# Reading an antibody interface on a PqqD family protein

The surface this antibody covers on its target, a PqqD family protein from Paracoccus, includes a stretch of strand, one face of a helix and neighboring loops, among them the N-terminus. It offers a mixture of backbone groups, polar side chains and hydrophobic ones.

Target sequence: MILQLGSVDFCRKVQILAYIPSPDCVACDMEEGIAILDLHSNTYFSLDPVGASVWRAIEASPSTLDDLARGIAGEYDVTPEVCRPDIAGLLDDMMQHGLVRTA

Starting antibody Fv, heavy and light variable domains: VH: QITLKESGPTLVKPTQTLTLTCTVSGFSLTDYNVNWIRQPPGKALEWLGVISKTNIIAYNAAFMSRLTITKDNSKNQVVLTMNNMDPVDTATYYCARWDPGYPPGVFDYWGQGTLVTVSS VL: DIQMTQSPSSLSASVGDRVTITCKASQDIDNKLAWYQQKPGKAPKLLIYDASSRFTGVPDRFSGSGYGTDFTFTISSLQPEDIATYFCQQNYEDPLTFGQGTKLEIK

Computed backbone of the complex, before any changes:
């Protein structure tokens, strides 16, 4: 029954990625969100309230997707399982735009 | 079928605010990024900014003081607002889609464009 | 901002000719360059991305090459329907910037 399947290898490959802000980004609070200037590219970014909450959490300390999902879930009175996919998509966008990195 | 269509005024007076609407069909604004790009007559295209599938907005710094991009996912609309228009802002304005499956900033589908003339 | 300079600004060629257009970036952009075709009164169409990759449905006669700062776009055998303006675009960093274009006409 026990083959040398990837079941053990699958468990060993699970990674918990923590996100940190990119070092060239400077943030400023706005009335309905946050503005970020990337000093390297001189690009101005605007985040909506959910994006601002995620950014502030990452800025305060290195955060995993699970950490961020729990924080947003508590802030918006939803379950972490409901918001996790949306937070994951947001983090992918932030990485593509150079706002955050994985540690 | 995938389409983008720009709509709004074709004539604007100096100092007025321009509002253009990009209406999309055949894809969801929750899956794709939409960009605004303009082309002054006889000149190179100029990238204005992007609103991402997750509501990250990036602006070209040259325009950021006058420019606002918003969207309504349920109406399939992306809106460009540009304040304090000047005759040099006369251009054809395009909205264009960026597919995340391709390199960032490569535009696979464009609207037909709308010419906006800024004149007294 | 990364400046993109095309040459020539216009050119005239015969059907069947090999046509070459160049694009120079003001800094190293790796291979992050796209080529577009724009016919009069129409929106641009993507032809080449990553300097040399043809977009879906683009005919084999269109090709691109280059890395760093110097890039080349080639039409191997000019066809009548290829009358257009061609321009490059860098996607290395924001703001995205475009070449001024090369107007191609048939003799």
């Amino acid at each position: 029954m026990i083959l040398q399947l990837g079941s053990v290898d699958f468990c060993r490959k699970v990674q918990i990625l923590a996100y940190i802000p990119s070092p060239d980004c400077v943030a400023c609070d706005m009335e309905e969100g946050i503005a970020i200037l990337d000093l390297h590219s001189n690009t101005y970014f605007s985040l909506d309230p959910v994006g601002a909450s995620v950014w502030r959490a990452i800025e305060a300390s290195p955060s995993t997707l699970d950490d961020l999902a729990r924080g947003i879930a508590g802030e918006y009175d939803v379950t972490p399982e409901v918001c996790r996919p949306d937070i994951a998509g947001l983090l992918d966008d932030m990485m593509q735009h150079g706002l955050v990195r994985t540690a | 079928q995938i389409t983008l269509k720009e709509s709004g005024p074709t004539l604007v007076k100096p100092t007025q605010t321009l509002t253009l609407t990009c209406t999309v069909s055949g894809f969801s604004l929750t899956d794709y990024n939409v960009n605004w790009i303009r082309q002054p007559p006889g000149k190179a295209l100029e990238w204005l900014g992007v609103i991402s599938k997750t509501n990250i907005i990036a602006y070209n710094a040259a325009f950021m003081s006058r420019l606002t991009i918003t969207k309504d996912n349920s109406k399939n609309q992306v809106v460009l607002t540009m304040n304090n228009m000047d005759p040099v802002d006369t251009a054809t304005y395009y909205c264009a889609r960026w597919d995340p499956g391709y390199p960032p900033g490569v535009f696979d589908y464009w609207g037909q464009g709308t010419l906006v003339t800024v004149s007294s | 901002d990364i400046q993109m300079t095309q040459s020539p600004s216009s050119l005239s060629a015969s059907v069947g000719d090999r046509v070459t257009i160049t694009c120079k970036a003001s800094q190293d952009i790796d291979n992050k360059l796209a080529w577009y075709q724009q016919k009069p009164g129409k929106a641009p169409k993507l032809l080449i991305y990553d300097a040399s990759s043809r977009f879906t449905g683009v005919p084999d006669r269109f090709s691109g090459s280059g890395y760093g700062t110097d890039f080349t776009f080639t039409i191997s055998s000019l066809q009548p329907e290829d009358i257009a303006t061609y321009f490059c675009q860098q996607n290395y960093e924001d703001p995205l910037t475009f070449g001024q274009g090369t107007k191609l006409e048939i003799k």

All structures and outcomes here are computed predictions, with no experiment behind them. Numbering runs sequentially along each chain and follows no antibody scheme. Antibody residues are marked heavy or light. Each mutant is made from the best design so far, the incumbent, and compared with it. Its replacements carry forward only if it ranks higher.

## 1. Heavy K53Y

What happens when tyrosine replaces this lysine in CDR-H2?

The mutant ranks far better and becomes the incumbent. The starting design has no reliably predicted placement on the target, whereas heavy Tyr53 now hydrogen-bonds to the backbone of target Gly89 and rests against target Asp93. A rigid ring tipped with a hydroxyl may seat itself on this helix more readily than a flexible lysine.

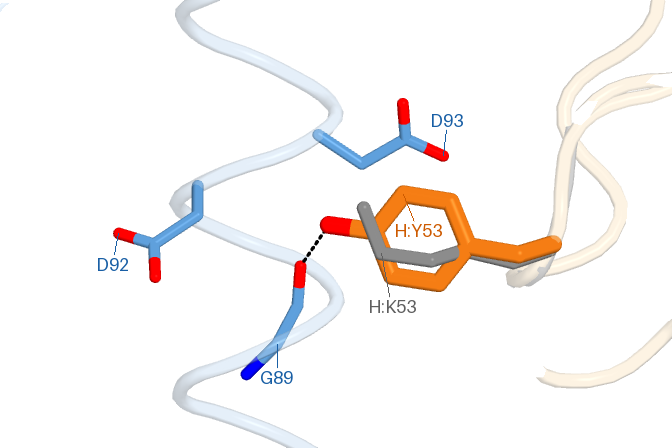
Heavy K53Y is shown with the old side chain in gray, the new one in orange and target Gly89, Asp92 and Asp93 in blue. Only one of the repeated predictions is pictured each time, with dashes for its possible hydrogen bonds; some don't hold up in repeat predictions, and the text doesn't count them.

## 2. Heavy A58G

Does removing this CDR-H2 methyl group matter?

The rank hardly moves, and alanine stays. Heavy Ala58 lies against target Phe45, while glycine only grazes target Tyr44 and Phe45. Heavy Ile57 loses its packing with target Ser46, but heavy Ala61 gains a backbone hydrogen bond with target Asn42, so small changes may cancel.

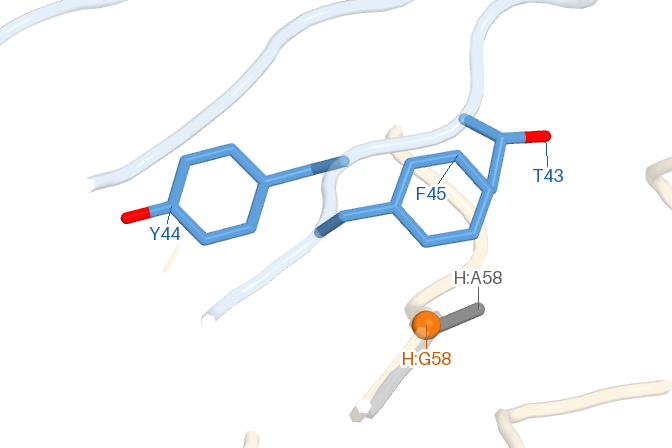
Heavy A58G appears beside target Thr43, Tyr44 and Phe45.

## 3. Heavy A58Q

How does glutamine fare at the same position?

It ranks far worse. Heavy Gln58 reaches target Thr43 as well as Phe45, but light Asp94 loses its contact with that threonine. The hydrogen bonds from heavy Tyr53 to target Gly89 and from heavy Pro100 to target Gln96 also disappear. With glycine tolerated, the likely explanation is that only a small residue fits without disturbing the wider interface.

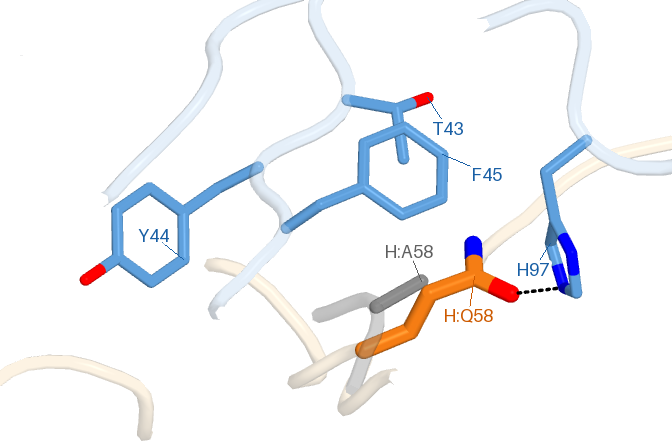
Target Thr43, Tyr44, Phe45 and His97 are drawn around heavy A58Q.

## 4. Heavy Y53K and P100L

What follows from restoring the CDR-H2 lysine while putting leucine into CDR-H3?

The pair ranks far lower. Heavy Lys53 forms a salt bridge with target Asp93 but lacks tyrosine's bond to target Gly89. Heavy Leu100 loses proline's backbone hydrogen bond to target Gln96, although the heavy Thr54 backbone gains one to target Asp93. The first mutant suggests that giving up tyrosine is costly, while leucine's share cannot be separated here.

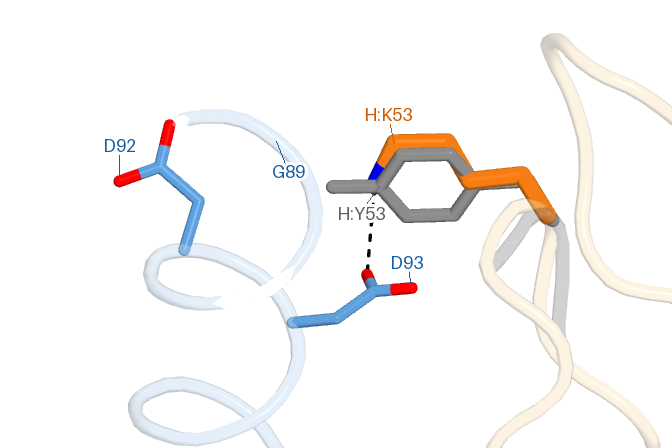
Heavy Y53K is seen with target Gly89, Asp92 and Asp93.

## 5. Heavy T54S and light F55A

Where does a mutant with smaller side chains in CDR-H2 and CDR-L2 rank?

It ranks lower than the incumbent. Heavy Ser54 keeps threonine's packing against target Leu90 and Asp93 and its hydrogen bond to the latter. Light position 55 has no lasting target contact with either residue. Elsewhere, heavy Tyr53 settles against target Gly89, and heavy Pro100 loses its bond to target Gln96. These contacts do not reveal which replacement is responsible.

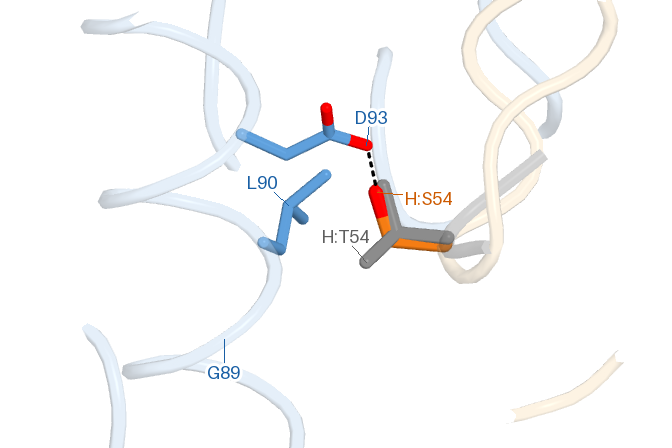
Heavy T54S is pictured with target Gly89, Leu90 and Asp93.

## 6. Heavy P104N

What does asparagine do in place of this CDR-H3 proline?

The mutant ranks about level and is not kept. Heavy Pro104 leans on target Gln96, whereas asparagine finds no steady partner. That contact appears to contribute little in this incumbent.

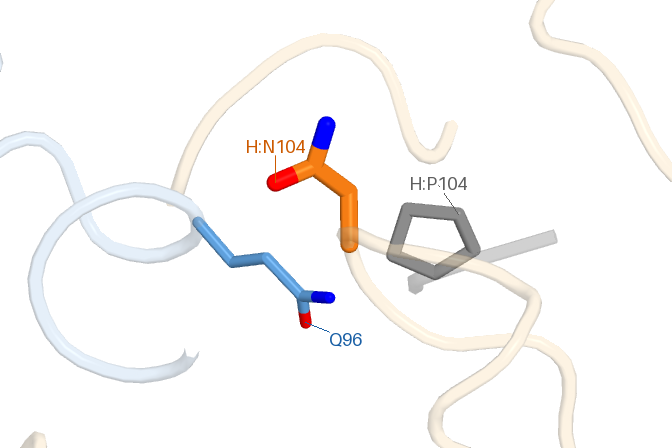
Heavy P104N is shown near target Gln96.

## 7. Heavy P100M

And if a different CDR-H3 proline becomes methionine?

This mutant ranks worse. The backbone hydrogen bond from heavy Pro100 to target Gln96 disappears, and methionine makes no consistent contact in return. Proline's ring restricts the backbone, so it may hold its carbonyl toward the glutamine. Leucine's failure to keep the same bond fits that reading.

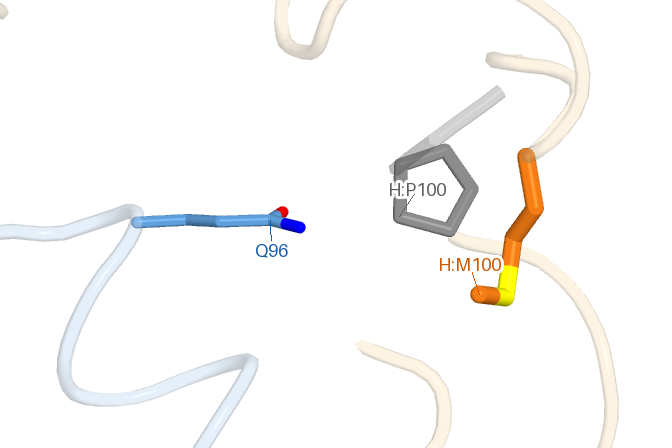
Target Gln96 accompanies heavy P100M.

## 8. Heavy N55K and I56W

How do lysine and tryptophan fare side by side in CDR-H2?

They rank far worse, and the complex can no longer be predicted with confidence. In the incumbent, heavy Asn55 hydrogen-bonds to target Asp48, and heavy Ile56 nestles among target Leu47, Leu90, Asp93, Met94 and Leu99. Tryptophan may be too bulky for that largely hydrophobic pocket, or lysine may miss asparagine's geometry despite its complementary charge. Either or both could be responsible.

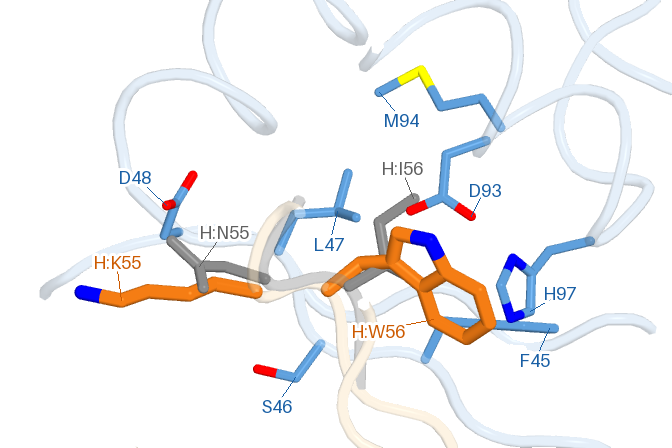
Heavy N55K and I56W are laid onto the incumbent's pose, with target residues including Leu47, Asp48, Asp93 and Met94.

## 9. Light P95S

What is the effect of exchanging proline for serine in CDR-L3?

The rank is essentially unchanged, so proline remains. Light Pro95 brushes target Ser41 and Thr43, and serine adds only a faint touch on target Asn42. Heavy Ala61 gains a backbone bond with target Asn42 and light Asp94 meets target His97, while heavy Ile57 loses packing with target Ser46. So marginal a position seems to accept either residue.

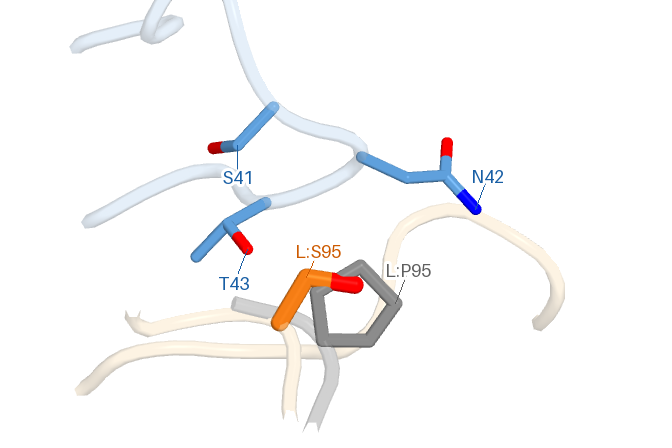
Light P95S appears with target Ser41, Asn42 and Thr43.

## 10. Heavy I56R

How does arginine compare with isoleucine at this CDR-H2 position?

Arginine ranks far lower, leaving no dependable pose. Heavy Ile56 sits among the target's Leu47, Leu90, Met94 and Leu99, where burying a long, charged side chain is probably costly even with target Asp93 nearby. Like the tryptophan-containing mutant, this points toward a compact hydrophobic residue.

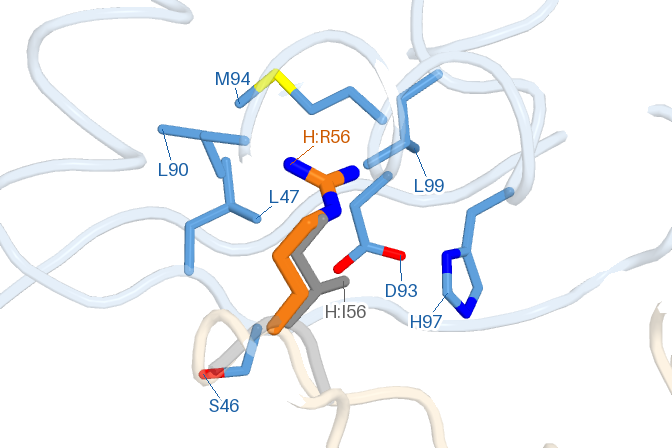
Heavy R56, from the I56R mutant, is overlaid on the incumbent's pose amid target Leu47, Leu90, Asp93, Met94 and Leu99.

## 11. Heavy T54H

What comes of putting histidine in place of the CDR-H2 threonine?

The result ranks far worse. Heavy His54 still touches target Leu90 and Asp93, adds target Gly89 and hydrogen-bonds to the backbone of target Asp86. However, threonine's bond to target Asp93 is gone, as are those from heavy Tyr53 to target Gly89 and heavy Pro100 to target Gln96. The larger ring seems to make its contacts at the expense of others along the helix.

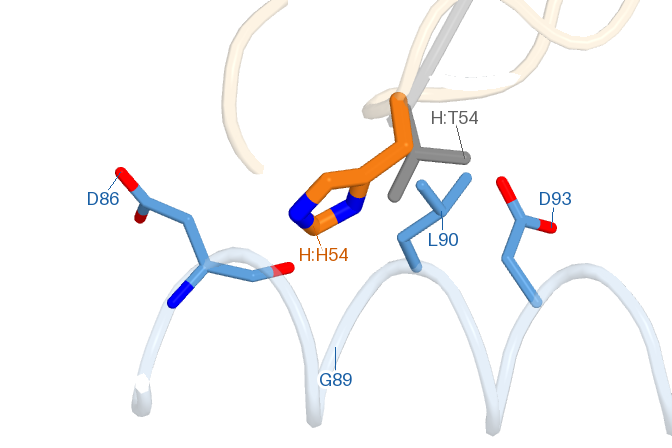
Heavy T54H is drawn with target Asp86, Gly89, Leu90 and Asp93.

## 12. Heavy N33V

Does it matter if this CDR-H1 asparagine becomes valine?

The mutant ranks far lower, and its placement becomes uncertain. Heavy Asn33 only skims target Asp93, Gln96 and His97, so direct contacts do not explain so large an effect. Its small polar side chain may suit these polar neighbors or support the antibody's own loops.

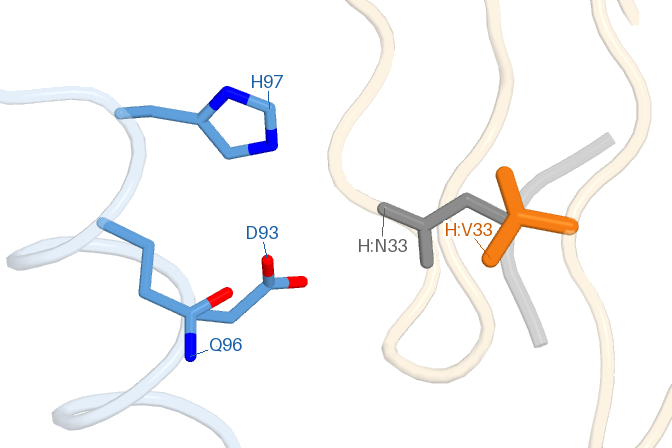
Heavy N33V is shown with target Asp93, Gln96 and His97.

## 13. Heavy Y59L

Where does leucine rank against this CDR-H2 tyrosine?

The two rank about equally, and tyrosine stays. Both form a backbone-to-backbone hydrogen bond with target Tyr44, and leucine also presses against that residue. Because the bond uses main-chain atoms, it plausibly depends little on which of these side chains is present.

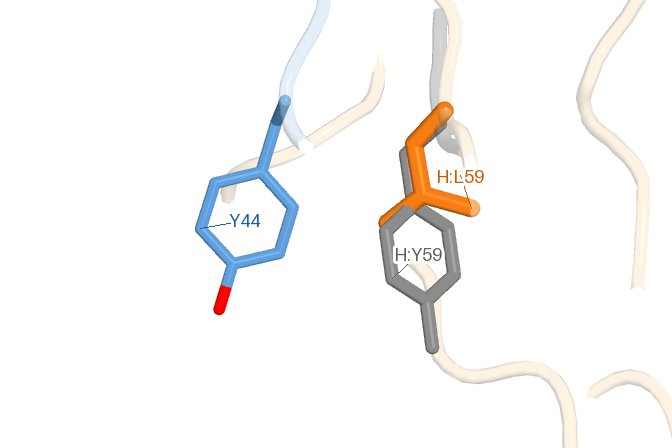
Heavy Y59L appears next to target Tyr44.

## 14. Heavy P103T and F107L

What happens when threonine and leucine enter CDR-H3 together?

The mutant ranks higher, and both replacements pass into the new incumbent. Neither position contacts the target steadily, before or after, though heavy Ala61 in the framework gains a backbone bond with target Asn42. An indirect effect on loop shape or seating is possible, but the contacts do not establish it, and neither replacement can be credited alone.

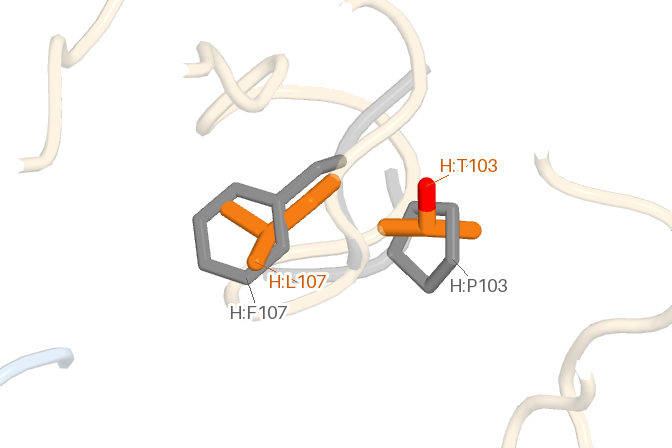
Heavy P103T and F107L are shown with no target residue close enough to draw.

## 15. Heavy N33M

How does methionine fare in place of the CDR-H1 asparagine?

It ranks worse. A glancing contact with target His97 gives way to equally faint ones with target Asp93 and Gln96. Heavy Trp98 gains packing with target His97, but heavy Tyr53 loses its hold on target Gly89 and Asp93, and heavy Pro100 its bond to target Gln96. Together with valine, this suggests that asparagine helps position the surrounding loops in a way these nonpolar residues do not.

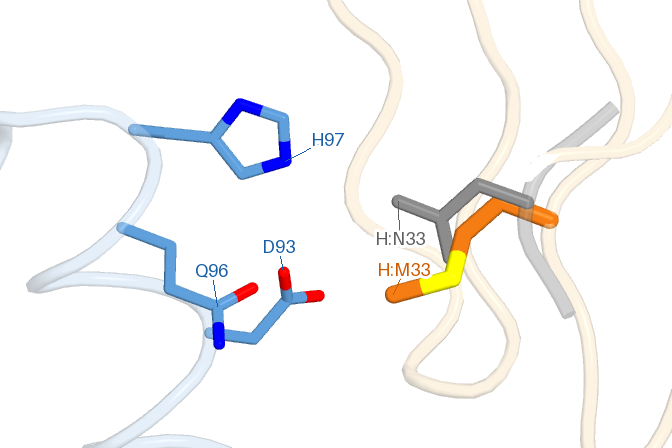
Target Asp93, Gln96 and His97 are pictured with heavy N33M.

## 16. Light D94E

What does lengthening this acidic CDR-L3 side chain by one methylene do?

The mutant ranks better and takes over as incumbent. Light Asp94 simply rests against target Thr43. Glutamate hydrogen-bonds to target His97, lies against target Ile2 and His97, and bonds to target Thr43 through its backbone. The heavy Tyr102 backbone also gains a bond to target Gln4, and heavy Pro104 meets target Ile2 and Gln4. The extra reach probably allows the histidine bond and helps engage the target's N-terminus.

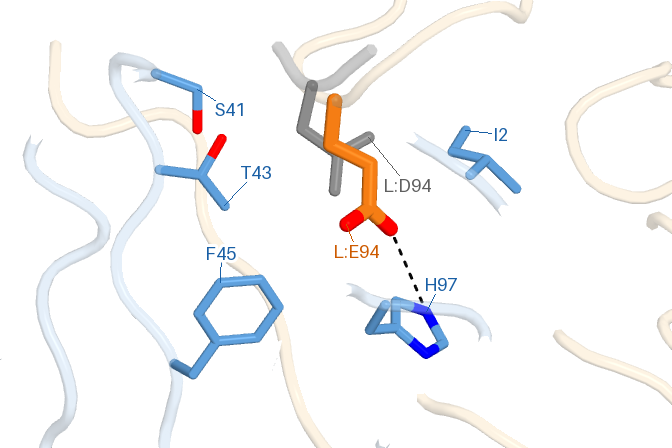
Light D94E is seen among target Ile2, Ser41, Thr43, Phe45 and His97.

## 17. Heavy T54P and I57T

How does CDR-H2 respond to proline at one position and threonine at another?

The mutant ranks far lower, and its pose shifts. Heavy Pro54 loses threonine's contacts with target Leu90 and Asp93. Heavy Thr57 gives up isoleucine's packing and backbone bond with target Ser46 and merely grazes target Val14. Heavy Tyr53, Ile56 and Tyr102 lose contacts too. Proline removes a hydroxyl and may distort the loop, but the two replacements' effects cannot be separated.

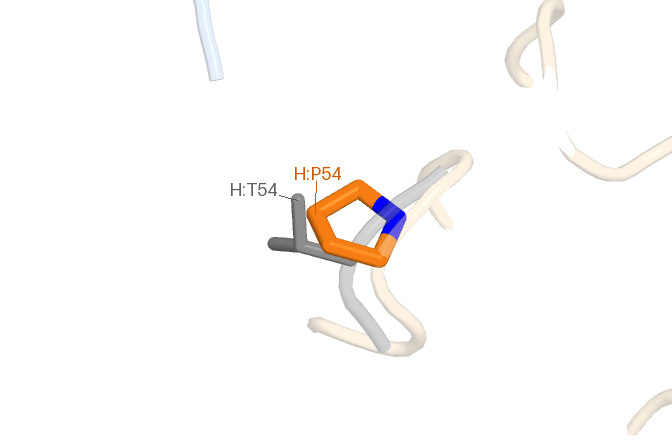
Heavy T54P is shown with the old binder laid onto the new pose and no target residue near enough to draw.

## 18. Heavy T54V

What about valine, which has nearly the shape of threonine?

Valine ranks lower. It keeps the packing against target Leu90 and Asp93 and adds target Gly89, but has no hydroxyl to bond with the aspartate. Heavy Ile56 also loses touch with target Leu99. Shape alone appears insufficient here, which suggests that threonine's hydrogen bond matters.

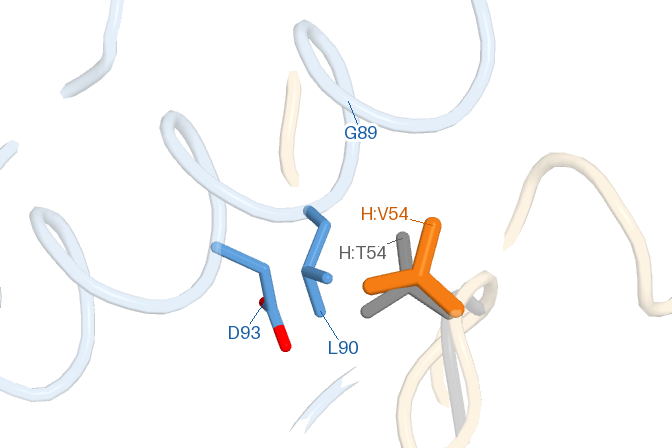
Heavy T54V appears beside target Gly89, Leu90 and Asp93.

## What this target wants from a binder

The best design overall is mutant 16, which carries heavy K53Y, P103T and F107L with light D94E. It ranks far better than the start, and its interface is confidently predicted.

Its sequence: VH: QITLKESGPTLVKPTQTLTLTCTVSGFSLTDYNVNWIRQPPGKALEWLGVISYTNIIAYNAAFMSRLTITKDNSKNQVVLTMNNMDPVDTATYYCARWDPGYTPGVLDYWGQGTLVTVSS VL: DIQMTQSPSSLSASVGDRVTITCKASQDIDNKLAWYQQKPGKAPKLLIYDASSRFTGVPDRFSGSGYGTDFTFTISSLQPEDIATYFCQQNYEEPLTFGQGTKLEIK

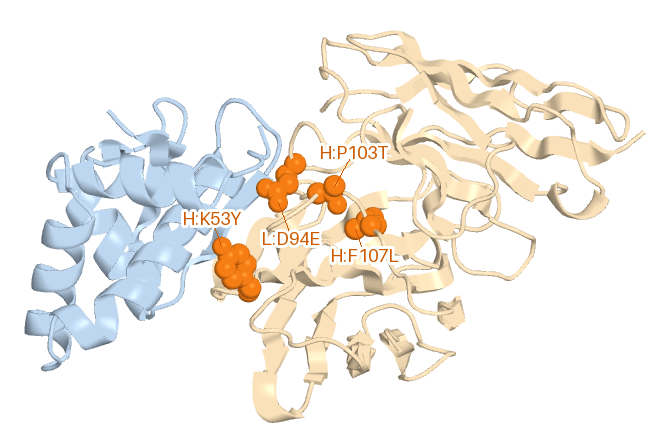
The whole final complex shows the target in pale blue, the binder in pale orange and the side chains that differ from the start as orange spheres.

The predictions favor an interface centered on CDR-H2. Against the target helix, they favor tyrosine at heavy 53, threonine at heavy 54 and a compact hydrophobic residue such as isoleucine at heavy 56. Heavy Ser52 joins the threonine in bonding to target Asp93, and heavy Asn55 bonds to target Asp48. Along the strand and its adjoining loop, the backbones of heavy 57, 59 and 61 pair with target Ser46, Tyr44 and Asn42, with a small residue preferred at heavy 58.

Around that core, the predictions favor asparagine at heavy 33, proline at heavy 100 facing target Gln96, and glutamate at light 94 reaching target His97. Heavy Thr103 and Leu107 are favored as a pair. Heavy Tyr102 and Pro104, with light Lys32 and Tyr92, cover the target's N-terminus.

They disfavor arginine at heavy 56, bulk at heavy 54 or 58, loss of the heavy 54 hydroxyl, and nonpolar replacements at heavy 33. A new local contact is a poor trade in these models when it comes with the loss of established hydrogen bonds to the helix.